# Nanobody interface mutations against ribosomal protein uL29

A helical glutamate, hydrogen-bonded to the backbone of the starting nanobody's CDR3 loop, was the most distinctive residue of the modelled site on the target, large ribosomal subunit protein uL29 from Acidobacteriota.

Target sequence: MAKKNIAKLRNMSPEALQKEELGLREEIWKLRIQLTTGQLQDPQKVRRVRQDLARVLTIRREVEMQAARTSES

Starting nanobody (VHH): QVQLVESGGGLVQAGGSLRLSCAASGRTSSIFNMGWFRQAQGKEREFVATIKLAIGRTYYTNSVKGRFTISRDDATNTVYLQMNSLKPEDTAIYYCAASEWSIITFNIRDGDYAYWGQGTQVTVSS

A model of the two together, with the target as the first chain:
Amino acid sequence: MAKKNIAKLRNMSPEALQKEELGLREEIWKLRIQLTTGQLQDPQKVRRVRQDLARVLTIRREVEMQAARTSES
Amino acid sequence: QVQLVESGGGLVQAGGSLRLSCAASGRTSSIFNMGWFRQAQGKEREFVATIKLAIGRTYYTNSVKGRFTISRDDATNTVYLQMNSLKPEDTAIYYCAASEWSIITFNIRDGDYAYWGQGTQVTVSS
């Protein structure tokens, strides 16, 4: 399951990956406020979204490094 | 571990409105998105709408934009699909689905949803 989902991220455009990153950062911010106010009592929910953000950031970096290599020519 | 129960389907005349509900129970803290898919007779199941539960951000397939609205009730773990200006082409079995992924690209394909409701029939007569 996780390996198939990473492959899907690699097929996304840089613009789509950027939109995913921004949405995940907003989600983390909202969930952290909910933890602080007591509306959310499961801190693992924040950690799961952070894991998704890490996946998106890893793929964004891979795409950026690949673009830099092709521009060397 | 998450159960989804749809309700609100039925028969309606073209141009009419219908509101679907999907109640989630069980380990609802494990889900990050809920959405709606539909399957017309003889066709593949297609994405309709999804909502990020934590922030309320919504996404729609193009054919329903402006006519359908997905919403949530934070207190009851319930998601709604308000369907206005219904057309005969909207006739389908509508399924509620829930995802353990927050990445929205995983939430527009039915293969990325772990939990599914039983489906509710929507029939739009001309």

That glutamate was target Glu20. Numbering runs sequentially along each chain rather than by an antibody scheme, and every mutation was in the binder. Each variant was built on, and compared with, the current lead, initially the starting design. All structures and binding effects here were predicted computationally, and none was measured.

## 1. p.Arg109Tyr

The CDR3 mutation p.Arg109Tyr was predicted to be tolerated, with no clear gain, and was not kept. Tyrosine removed a positive charge near target Lys8 but only grazed that residue. Binder Ser102 exchanged a hydrogen bond to target Glu27 for one to target Asp52, and binder Thr105 gained packing against target Glu20. The charge repulsion had apparently cost little.

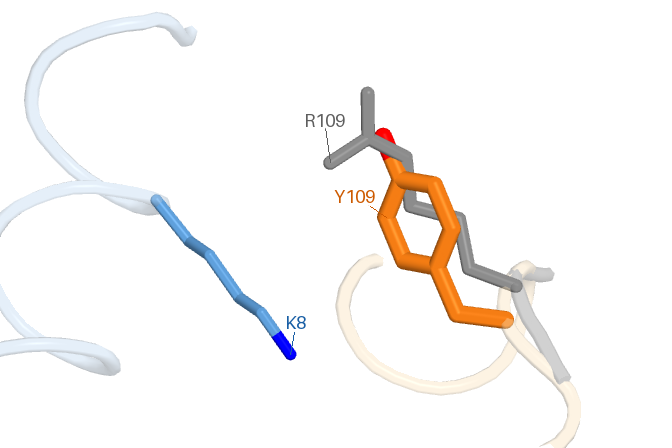
The p.Arg109Tyr site, with the old side chain in gray, the new one in orange and target Lys8 in blue. Only one of the repeated predictions is pictured each time, with dashes for its possible hydrogen bonds; the description keeps to bonds found in a majority of the models.

## 2. p.Ala54Gly, p.Arg57Tyr, p.Trp101Phe, p.Ser102Asp

Predicted affinity decreased sharply with p.Ala54Gly, p.Arg57Tyr, p.Trp101Phe and p.Ser102Asp, and no reliable complex emerged. In CDR2, Ala54 had touched target Glu27 and Leu31, and Arg57 had formed a salt bridge with target Glu26. In CDR3, Trp101 and Ser102 had both contacted target Asp52. Removing a positive charge and adding a negative one plausibly suited this acidic surface poorly.

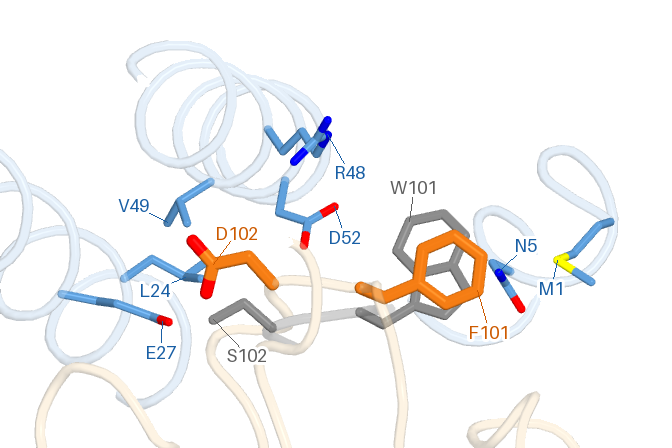
Mutations p.Trp101Phe and p.Ser102Asp, laid onto the earlier pose near target Asn5, Glu27 and Asp52.

## 3. p.Ser29Val, p.Ile31Val, p.Trp101Ser, p.Ile104Leu

The calculation disfavored the combination of p.Ser29Val, p.Ile31Val, p.Trp101Ser and p.Ile104Leu, leaving its placement uncertain. The largest change in size was at binder Trp101, whose ring had rested against target Asn5, Asp52 and Arg55. Serine probably could not cover that surface, although its effect was not isolated.

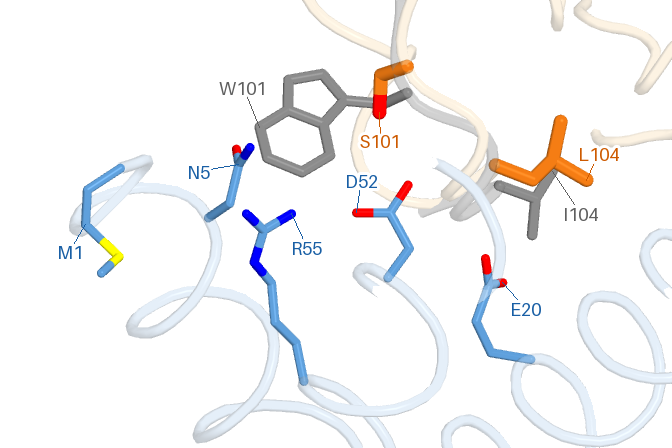
Mutations p.Trp101Ser and p.Ile104Leu with target Asn5, Glu20, Asp52 and Arg55.

## 4. p.Phe32Glu, p.Thr105Tyr

Together, p.Phe32Glu and p.Thr105Tyr were expected to reduce affinity. CDR1 Phe32 had lain against target Lys45, Arg48 and Val49, while CDR3 Thr105 had hydrogen-bonded to target Glu20. Glutamate may have replaced the ring's packing poorly despite the basic neighbors, but there was no dependable structure in which to check.

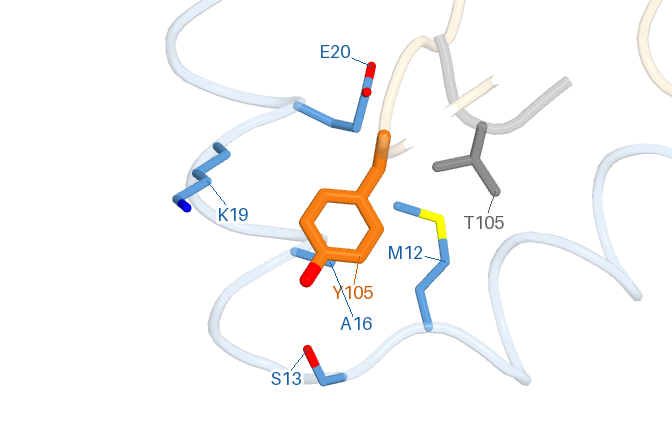
Mutation p.Thr105Tyr beside target Met12, Ala16, Lys19 and Glu20.

## 5. p.Ser29Arg, p.Ile55Val

The pair p.Ser29Arg and p.Ile55Val was predicted to be damaging, and its binding geometry was unresolved. CDR1 Ser29 had only brushed target Asp42, Lys45 and Arg48, whereas CDR2 Ile55 had packed against target Glu26, Glu27 and Lys30. Arginine near basic residues, or valine's shorter reach, could have contributed.

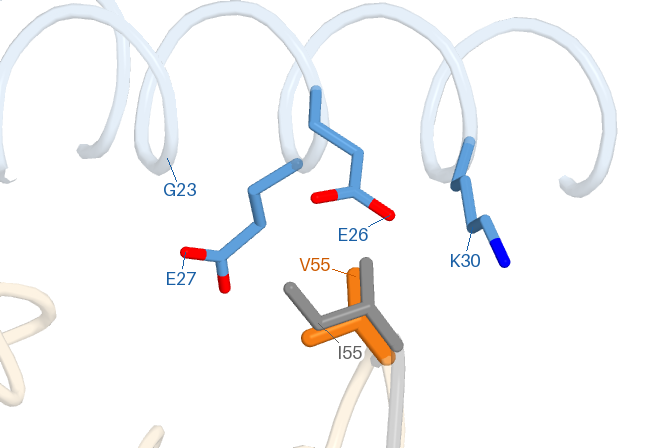
Mutation p.Ile55Val with target Gly23, Glu26, Glu27 and Lys30.

## 6. p.Phe32Val, p.Lys52Trp, p.Ile103Lys, p.Ile104Arg

With p.Phe32Val, p.Lys52Trp, p.Ile103Lys and p.Ile104Arg, predicted affinity decreased greatly, and the binder could not be placed reliably. Binder Lys52 had paired with target Glu27, and binder Ile103 had nestled among target Leu9, Glu20, Asp52 and Val56. Losing that salt bridge and putting charges into a partly nonpolar patch were plausible costs.

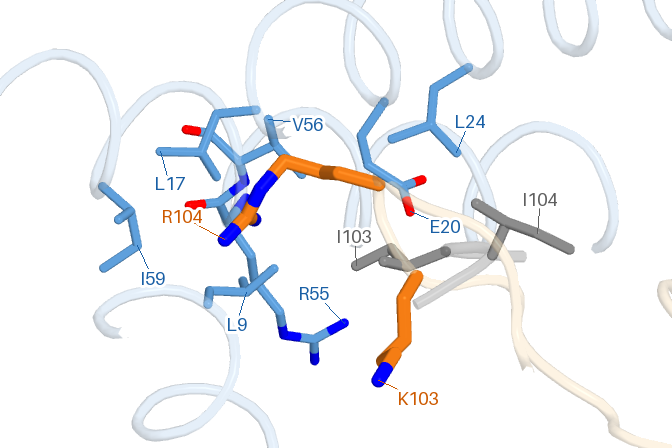
Mutations p.Ile103Lys and p.Ile104Arg, overlaid on the earlier pose with target Leu9, Glu20, Leu24 and Val56.

## 7. p.Ser29Phe, p.Ser102Arg

The variant carrying p.Ser29Phe and p.Ser102Arg was strongly disfavored by the calculation. Binder Ser102 had sat among target Glu27, Val49 and Asp52. Although arginine seemed to complement those acids, no convincing complex formed. Its long, charged side chain may have fitted poorly beside the valine, or the added bulk in CDR1 may have interfered.

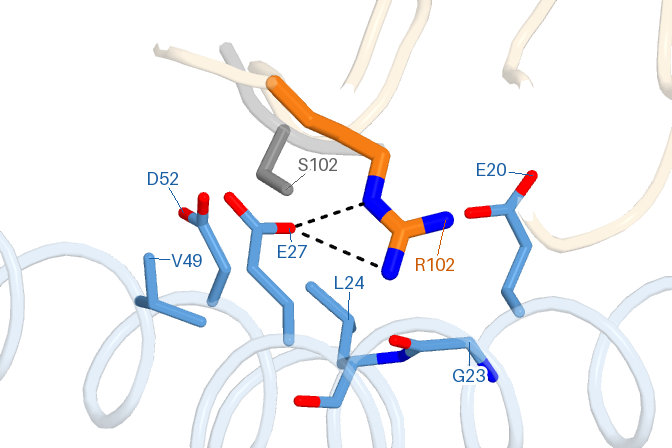
Mutation p.Ser102Arg among target Leu24, Glu27, Val49 and Asp52.

## 8. p.Ser30Trp, p.Ile55Asn

Predicted affinity decreased with p.Ser30Trp and p.Ile55Asn. Tryptophan added bulk where CDR1 Ser30 had scarcely reached target Arg48, and polar asparagine replaced the isoleucine lying along target Glu26, Glu27 and Lys30. Lost nonpolar contact was one possible cause, but the new arrangement was too uncertain to tell.

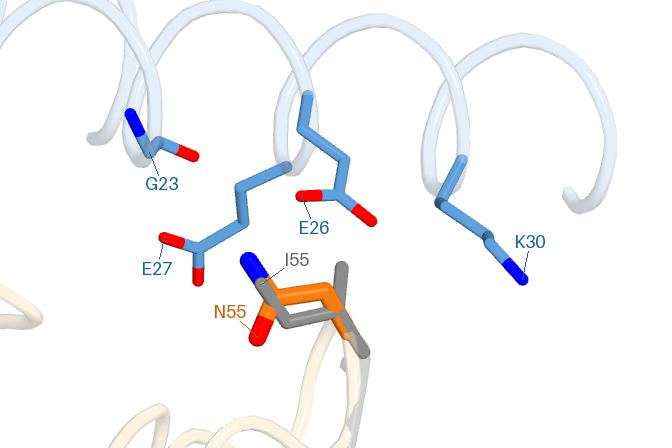
Mutation p.Ile55Asn, laid onto the earlier pose beside target Glu26, Glu27 and Lys30.

## 9. p.Ile31Arg, p.Ser102His, p.Ile104Gly, p.Phe106Tyr

Combining p.Ile31Arg, p.Ser102His, p.Ile104Gly and p.Phe106Tyr was predicted to be severely damaging and gave no trustworthy pose. The backbones of binder Ile31 and Ile104 had bonded to target Lys45 and Glu20, respectively. Arginine could have been repelled by the lysine, and glycine could have loosened CDR3, but the individual effects were inseparable.

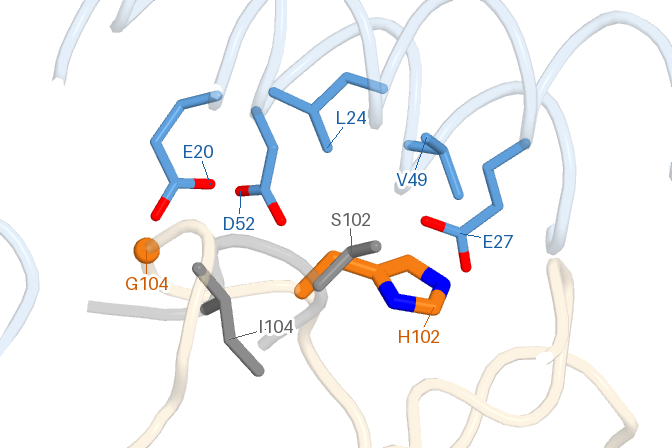
Mutations p.Ser102His and p.Ile104Gly, overlaid on the earlier pose with target Glu20, Glu27 and Asp52.

## 10. p.Ile55Trp, p.Asp112Gln

The mutations p.Ile55Trp and p.Asp112Gln were expected to reduce affinity substantially, and the complex was poorly defined. Neutral glutamine could not preserve the salt bridge from CDR3 Asp112 to target Lys8. Tryptophan may also have been too large for the helix surface that binder Ile55 had occupied.

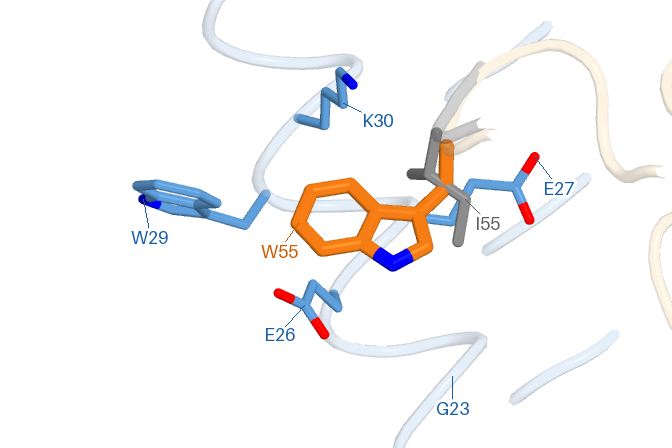
Mutation p.Ile55Trp near target Glu26, Glu27, Trp29 and Lys30.

## 11. p.Glu100Asp, p.Ile104Phe

With p.Glu100Asp and p.Ile104Phe, predicted affinity increased greatly, and this variant became the current lead. In CDR3, Asp100 touched target Met1, whereas glutamate had lacked a steady partner. Binder Phe104 kept the backbone hydrogen bond to target Glu20 without isoleucine's packing there.

Elsewhere, binder Ser29 gained a hydrogen bond and packing with target Asp42, binder Trp101 traded target Asp52 and Arg55 for Lys8, and binder Arg57 lost its salt bridge. These contacts did not readily explain so large a gain, and neither mutation could be credited alone.

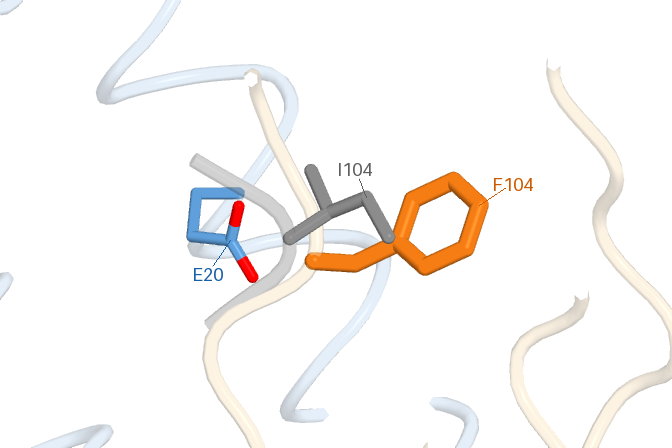
Mutation p.Ile104Phe beside target Glu20.

## 12. p.Ser29Phe, p.Ala54Leu, p.Phe104Asp, p.Gly111Arg

The set p.Ser29Phe, p.Ala54Leu, p.Phe104Asp and p.Gly111Arg was heavily disfavored by the calculation and yielded no credible complex. Judged from the current lead, it put aspartate near target Glu20 and arginine near target Lys4, both potentially repulsive pairings. It also removed the serine hydroxyl that bonded to target Asp42 and added bulk against target Glu27.

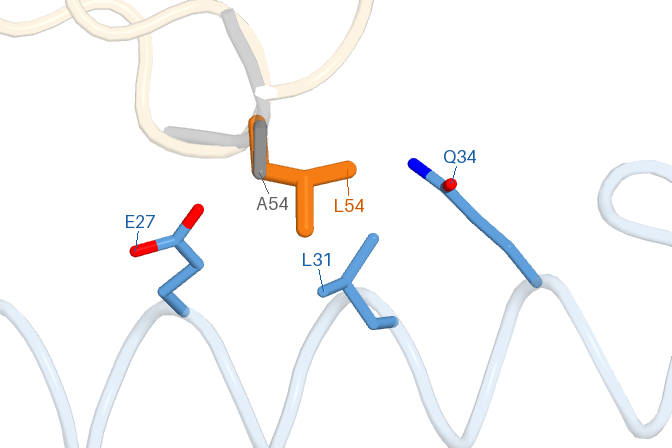
Mutation p.Ala54Leu, laid onto the earlier pose near target Glu27, Leu31 and Gln34.

## 13. p.Ile31Trp, p.Ile55Tyr, p.Arg109Lys, p.Gly111Asp

For p.Ile31Trp, p.Ile55Tyr, p.Arg109Lys and p.Gly111Asp, predicted affinity decreased markedly. Binder Tyr55 nevertheless hydrogen-bonded to the backbone of target Gly23, binder Asp111 formed a salt bridge with target Lys4, and binder Trp31 kept the backbone bond to target Lys45. Against this, binder Ser29 and Ala54 lost contact with target Asp42 and Glu27, respectively. The contacts alone did not account for the size of the decline.

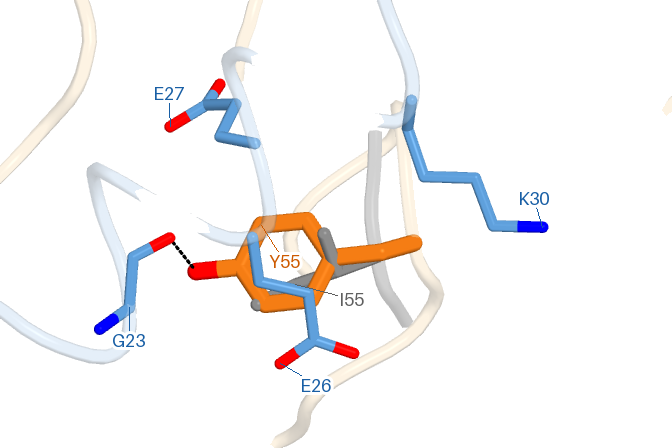
Mutation p.Ile55Tyr with target Gly23, Glu26, Glu27 and Lys30.

## 14. p.Ile31Leu, p.Ser102Phe, p.Phe106Glu, p.Ala114Asp

The variant with p.Ile31Leu, p.Ser102Phe, p.Phe106Glu and p.Ala114Asp was predicted to be advantageous and became the current lead. The pose shifted. Binder Phe102 gave up serine's hydrogen bonds to target Asp52 and lay against target Gly23, Leu24 and Glu27, where glycine's lack of a side chain plausibly left room for a ring.

Binder Glu106 kept a backbone bond to target Lys8, added one to target Glu20, touched target Met12 and Ala16, and formed a salt bridge with target Lys19. Binder Leu31 retained the backbone bond to target Lys45, binder Asp114 made no steady contact, and binder Lys52 lost its salt bridge. The benefit could be assigned only to the whole set.

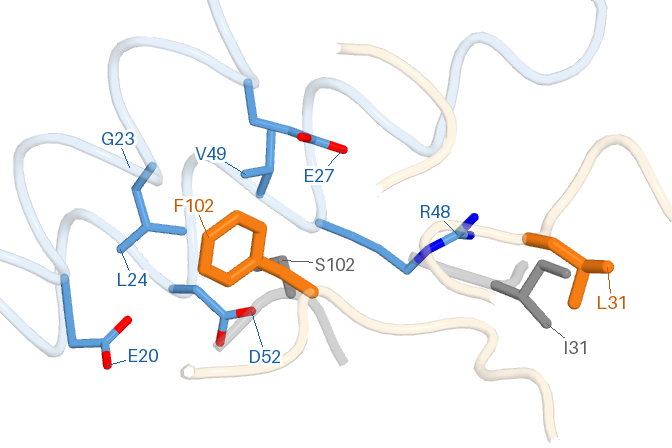
Mutations p.Ser102Phe and p.Ile31Leu with target Gly23, Leu24, Glu27, Arg48 and Asp52.

## 15. p.Ser30Arg, p.Ile55Phe

Introducing p.Ser30Arg and p.Ile55Phe was expected to reduce affinity sharply and left the binder's position in doubt. Arginine brought positive charge near target Lys45 and Arg48, while phenylalanine replaced the isoleucine against target Glu26 and Lys30. As before, an aromatic residue at binder position 55 accompanied a large predicted loss, suggesting a poor shape match.

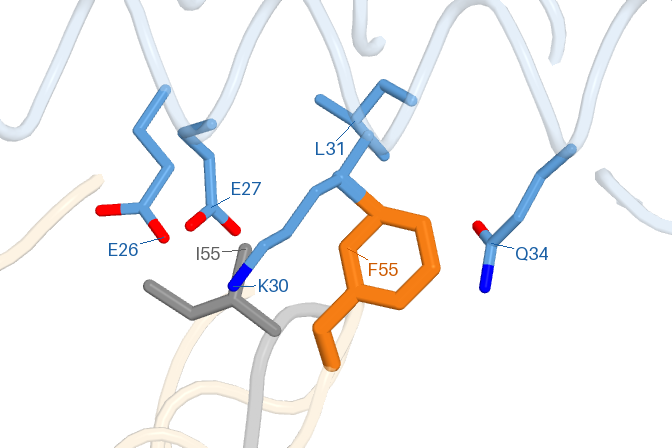
Mutation p.Ile55Phe near target Glu26, Glu27 and Lys30.

## 16. p.Asn33Ala

On its own, p.Asn33Ala was favored by the calculation and was carried forward in the current lead. Neither side chain at this CDR1 position contacted the target steadily, but nearby binder Ser30 gained a backbone hydrogen bond to target Arg48. The smaller residue may have acted indirectly, letting the loop settle against the helix.

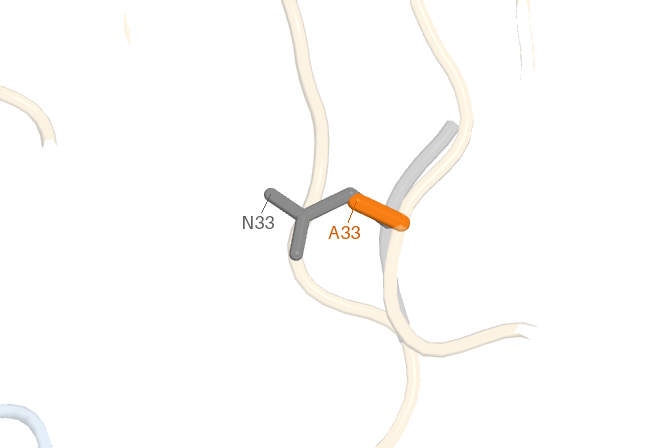
Mutation p.Asn33Ala, with no target residue close enough to be drawn.

## 17. p.Thr105Tyr

Tested alone, p.Thr105Tyr was predicted to be damaging. Tyrosine packed against target Lys19 and Glu20 and kept the backbone bond to that glutamate, but threonine's side-chain hydrogen bond disappeared. Binder Ser30, Trp101 and Glu106 also lost contacts with target Arg48, Ala2 and Ala16, respectively. A hydroxyl close to the backbone apparently suited this position better than one at the end of a ring.

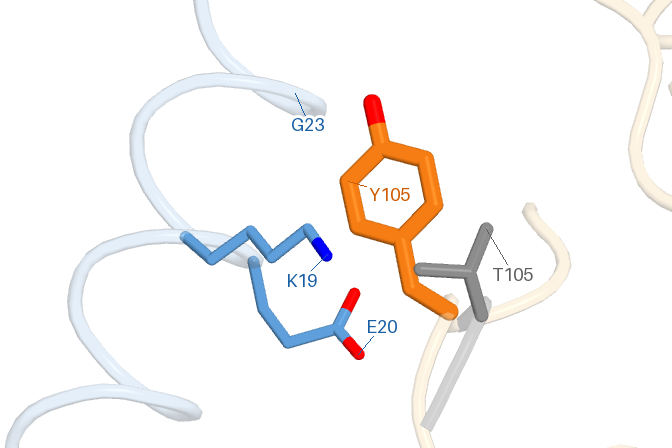
Mutation p.Thr105Tyr beside target Lys19, Glu20 and Gly23.

## 18. p.Asn107Asp

With p.Asn107Asp, predicted affinity was essentially unchanged, so the current lead stood. Both residues bonded to target Lys8 through the binder backbone, and the new negative charge formed no salt bridge, which may explain the indifference. Binder Phe102 lost contact with target Val49 at little apparent cost.

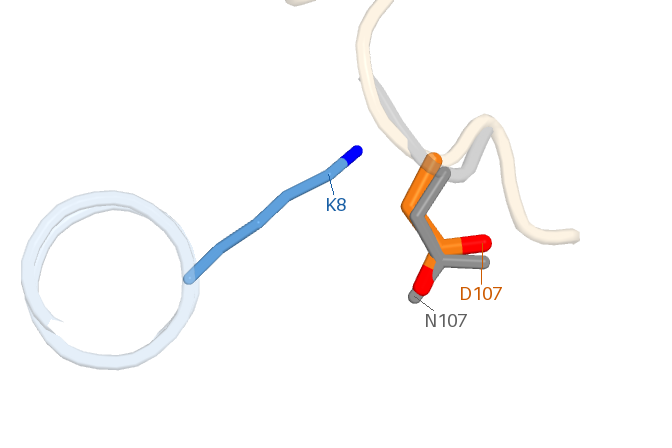
Mutation p.Asn107Asp next to target Lys8.

## 19. p.Trp101Ala, p.Phe102Thr, p.Phe104Ser, p.Arg109Ala

Together, p.Trp101Ala, p.Phe102Thr, p.Phe104Ser and p.Arg109Ala were strongly disfavored by the calculation. In the current lead, binder Phe104 lay among target Asn5, Leu9, Met12, Glu20, Leu24, Asp52 and Val56, whereas serine offered only a hydrogen bond to the glutamate. Binder Ala101 gave up tryptophan's packing against target Met1, Ala2 and Arg48.

Binder Thr102 still touched target Leu24 and Val49 and bonded to target Asp52. The repulsion near target Lys8 vanished, and binder Lys52 regained its salt bridge, although binder Thr105 lost its side-chain bond. The loss of aromatic packing probably outweighed the polar gains.

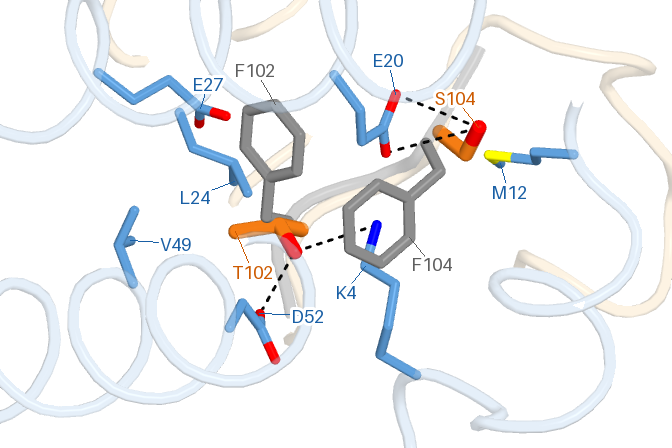
Mutations p.Phe104Ser and p.Phe102Thr with target Met12, Glu20, Leu24, Val49 and Asp52.

## Final design and target preferences

The best design overall was variant 16, with a predicted affinity far above that of the start. It carried p.Ile31Leu, p.Asn33Ala, p.Glu100Asp, p.Ser102Phe, p.Ile104Phe, p.Phe106Glu and p.Ala114Asp, and its interface was modelled with confidence.

Final sequence: QVQLVESGGGLVQAGGSLRLSCAASGRTSSLFAMGWFRQAQGKEREFVATIKLAIGRTYYTNSVKGRFTISRDDATNTVYLQMNSLKPEDTAIYYCAASDWFIFTENIRDGDYDYWGQGTQVTVSS

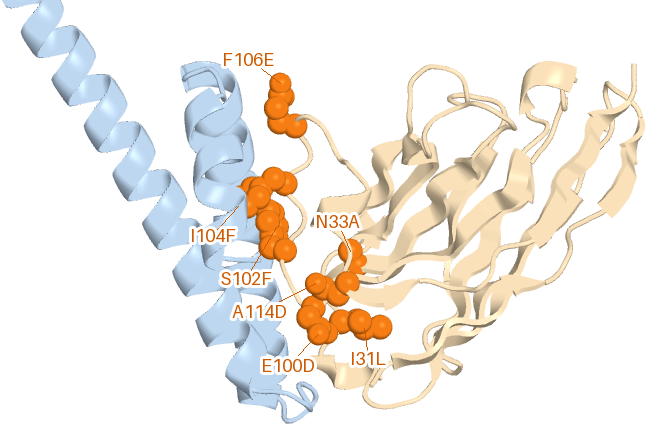
The whole final complex, with the target in pale blue, the binder in pale orange and side chains that differ from the start as orange spheres.

The predictions favored an aromatic CDR3 core: Phe104 in the largely nonpolar patch around target Leu9, Met12, Leu24 and Val56, Phe102 over target Gly23 and Leu24, and Trp101 against the target's N-terminus and Arg48. Polar contacts surrounded it. Binder Thr105 held target Glu20 through both hydroxyl and backbone, the backbones of binder Glu106 and Asn107 engaged target Lys8, and binder Asp112 paired with the same lysine.

In CDR1, the favored design had aromatic Phe32 against target Lys45, Arg48 and Val49, with a small alanine at binder position 33. In CDR2, it kept branched, nonpolar Ile55 and positively charged Arg57, which again paired with target Glu26.

The calculation disfavored tyrosine at binder position 105 and the joint removal of the CDR3 rings. Every variant that replaced binder Ile55, or put a charged residue at binder positions 102 to 104, was also disfavored, though always with other mutations present. Overall, the predictions favored preserving close packing and the hydrogen bonds to target Glu20 over simply adding complementary charges.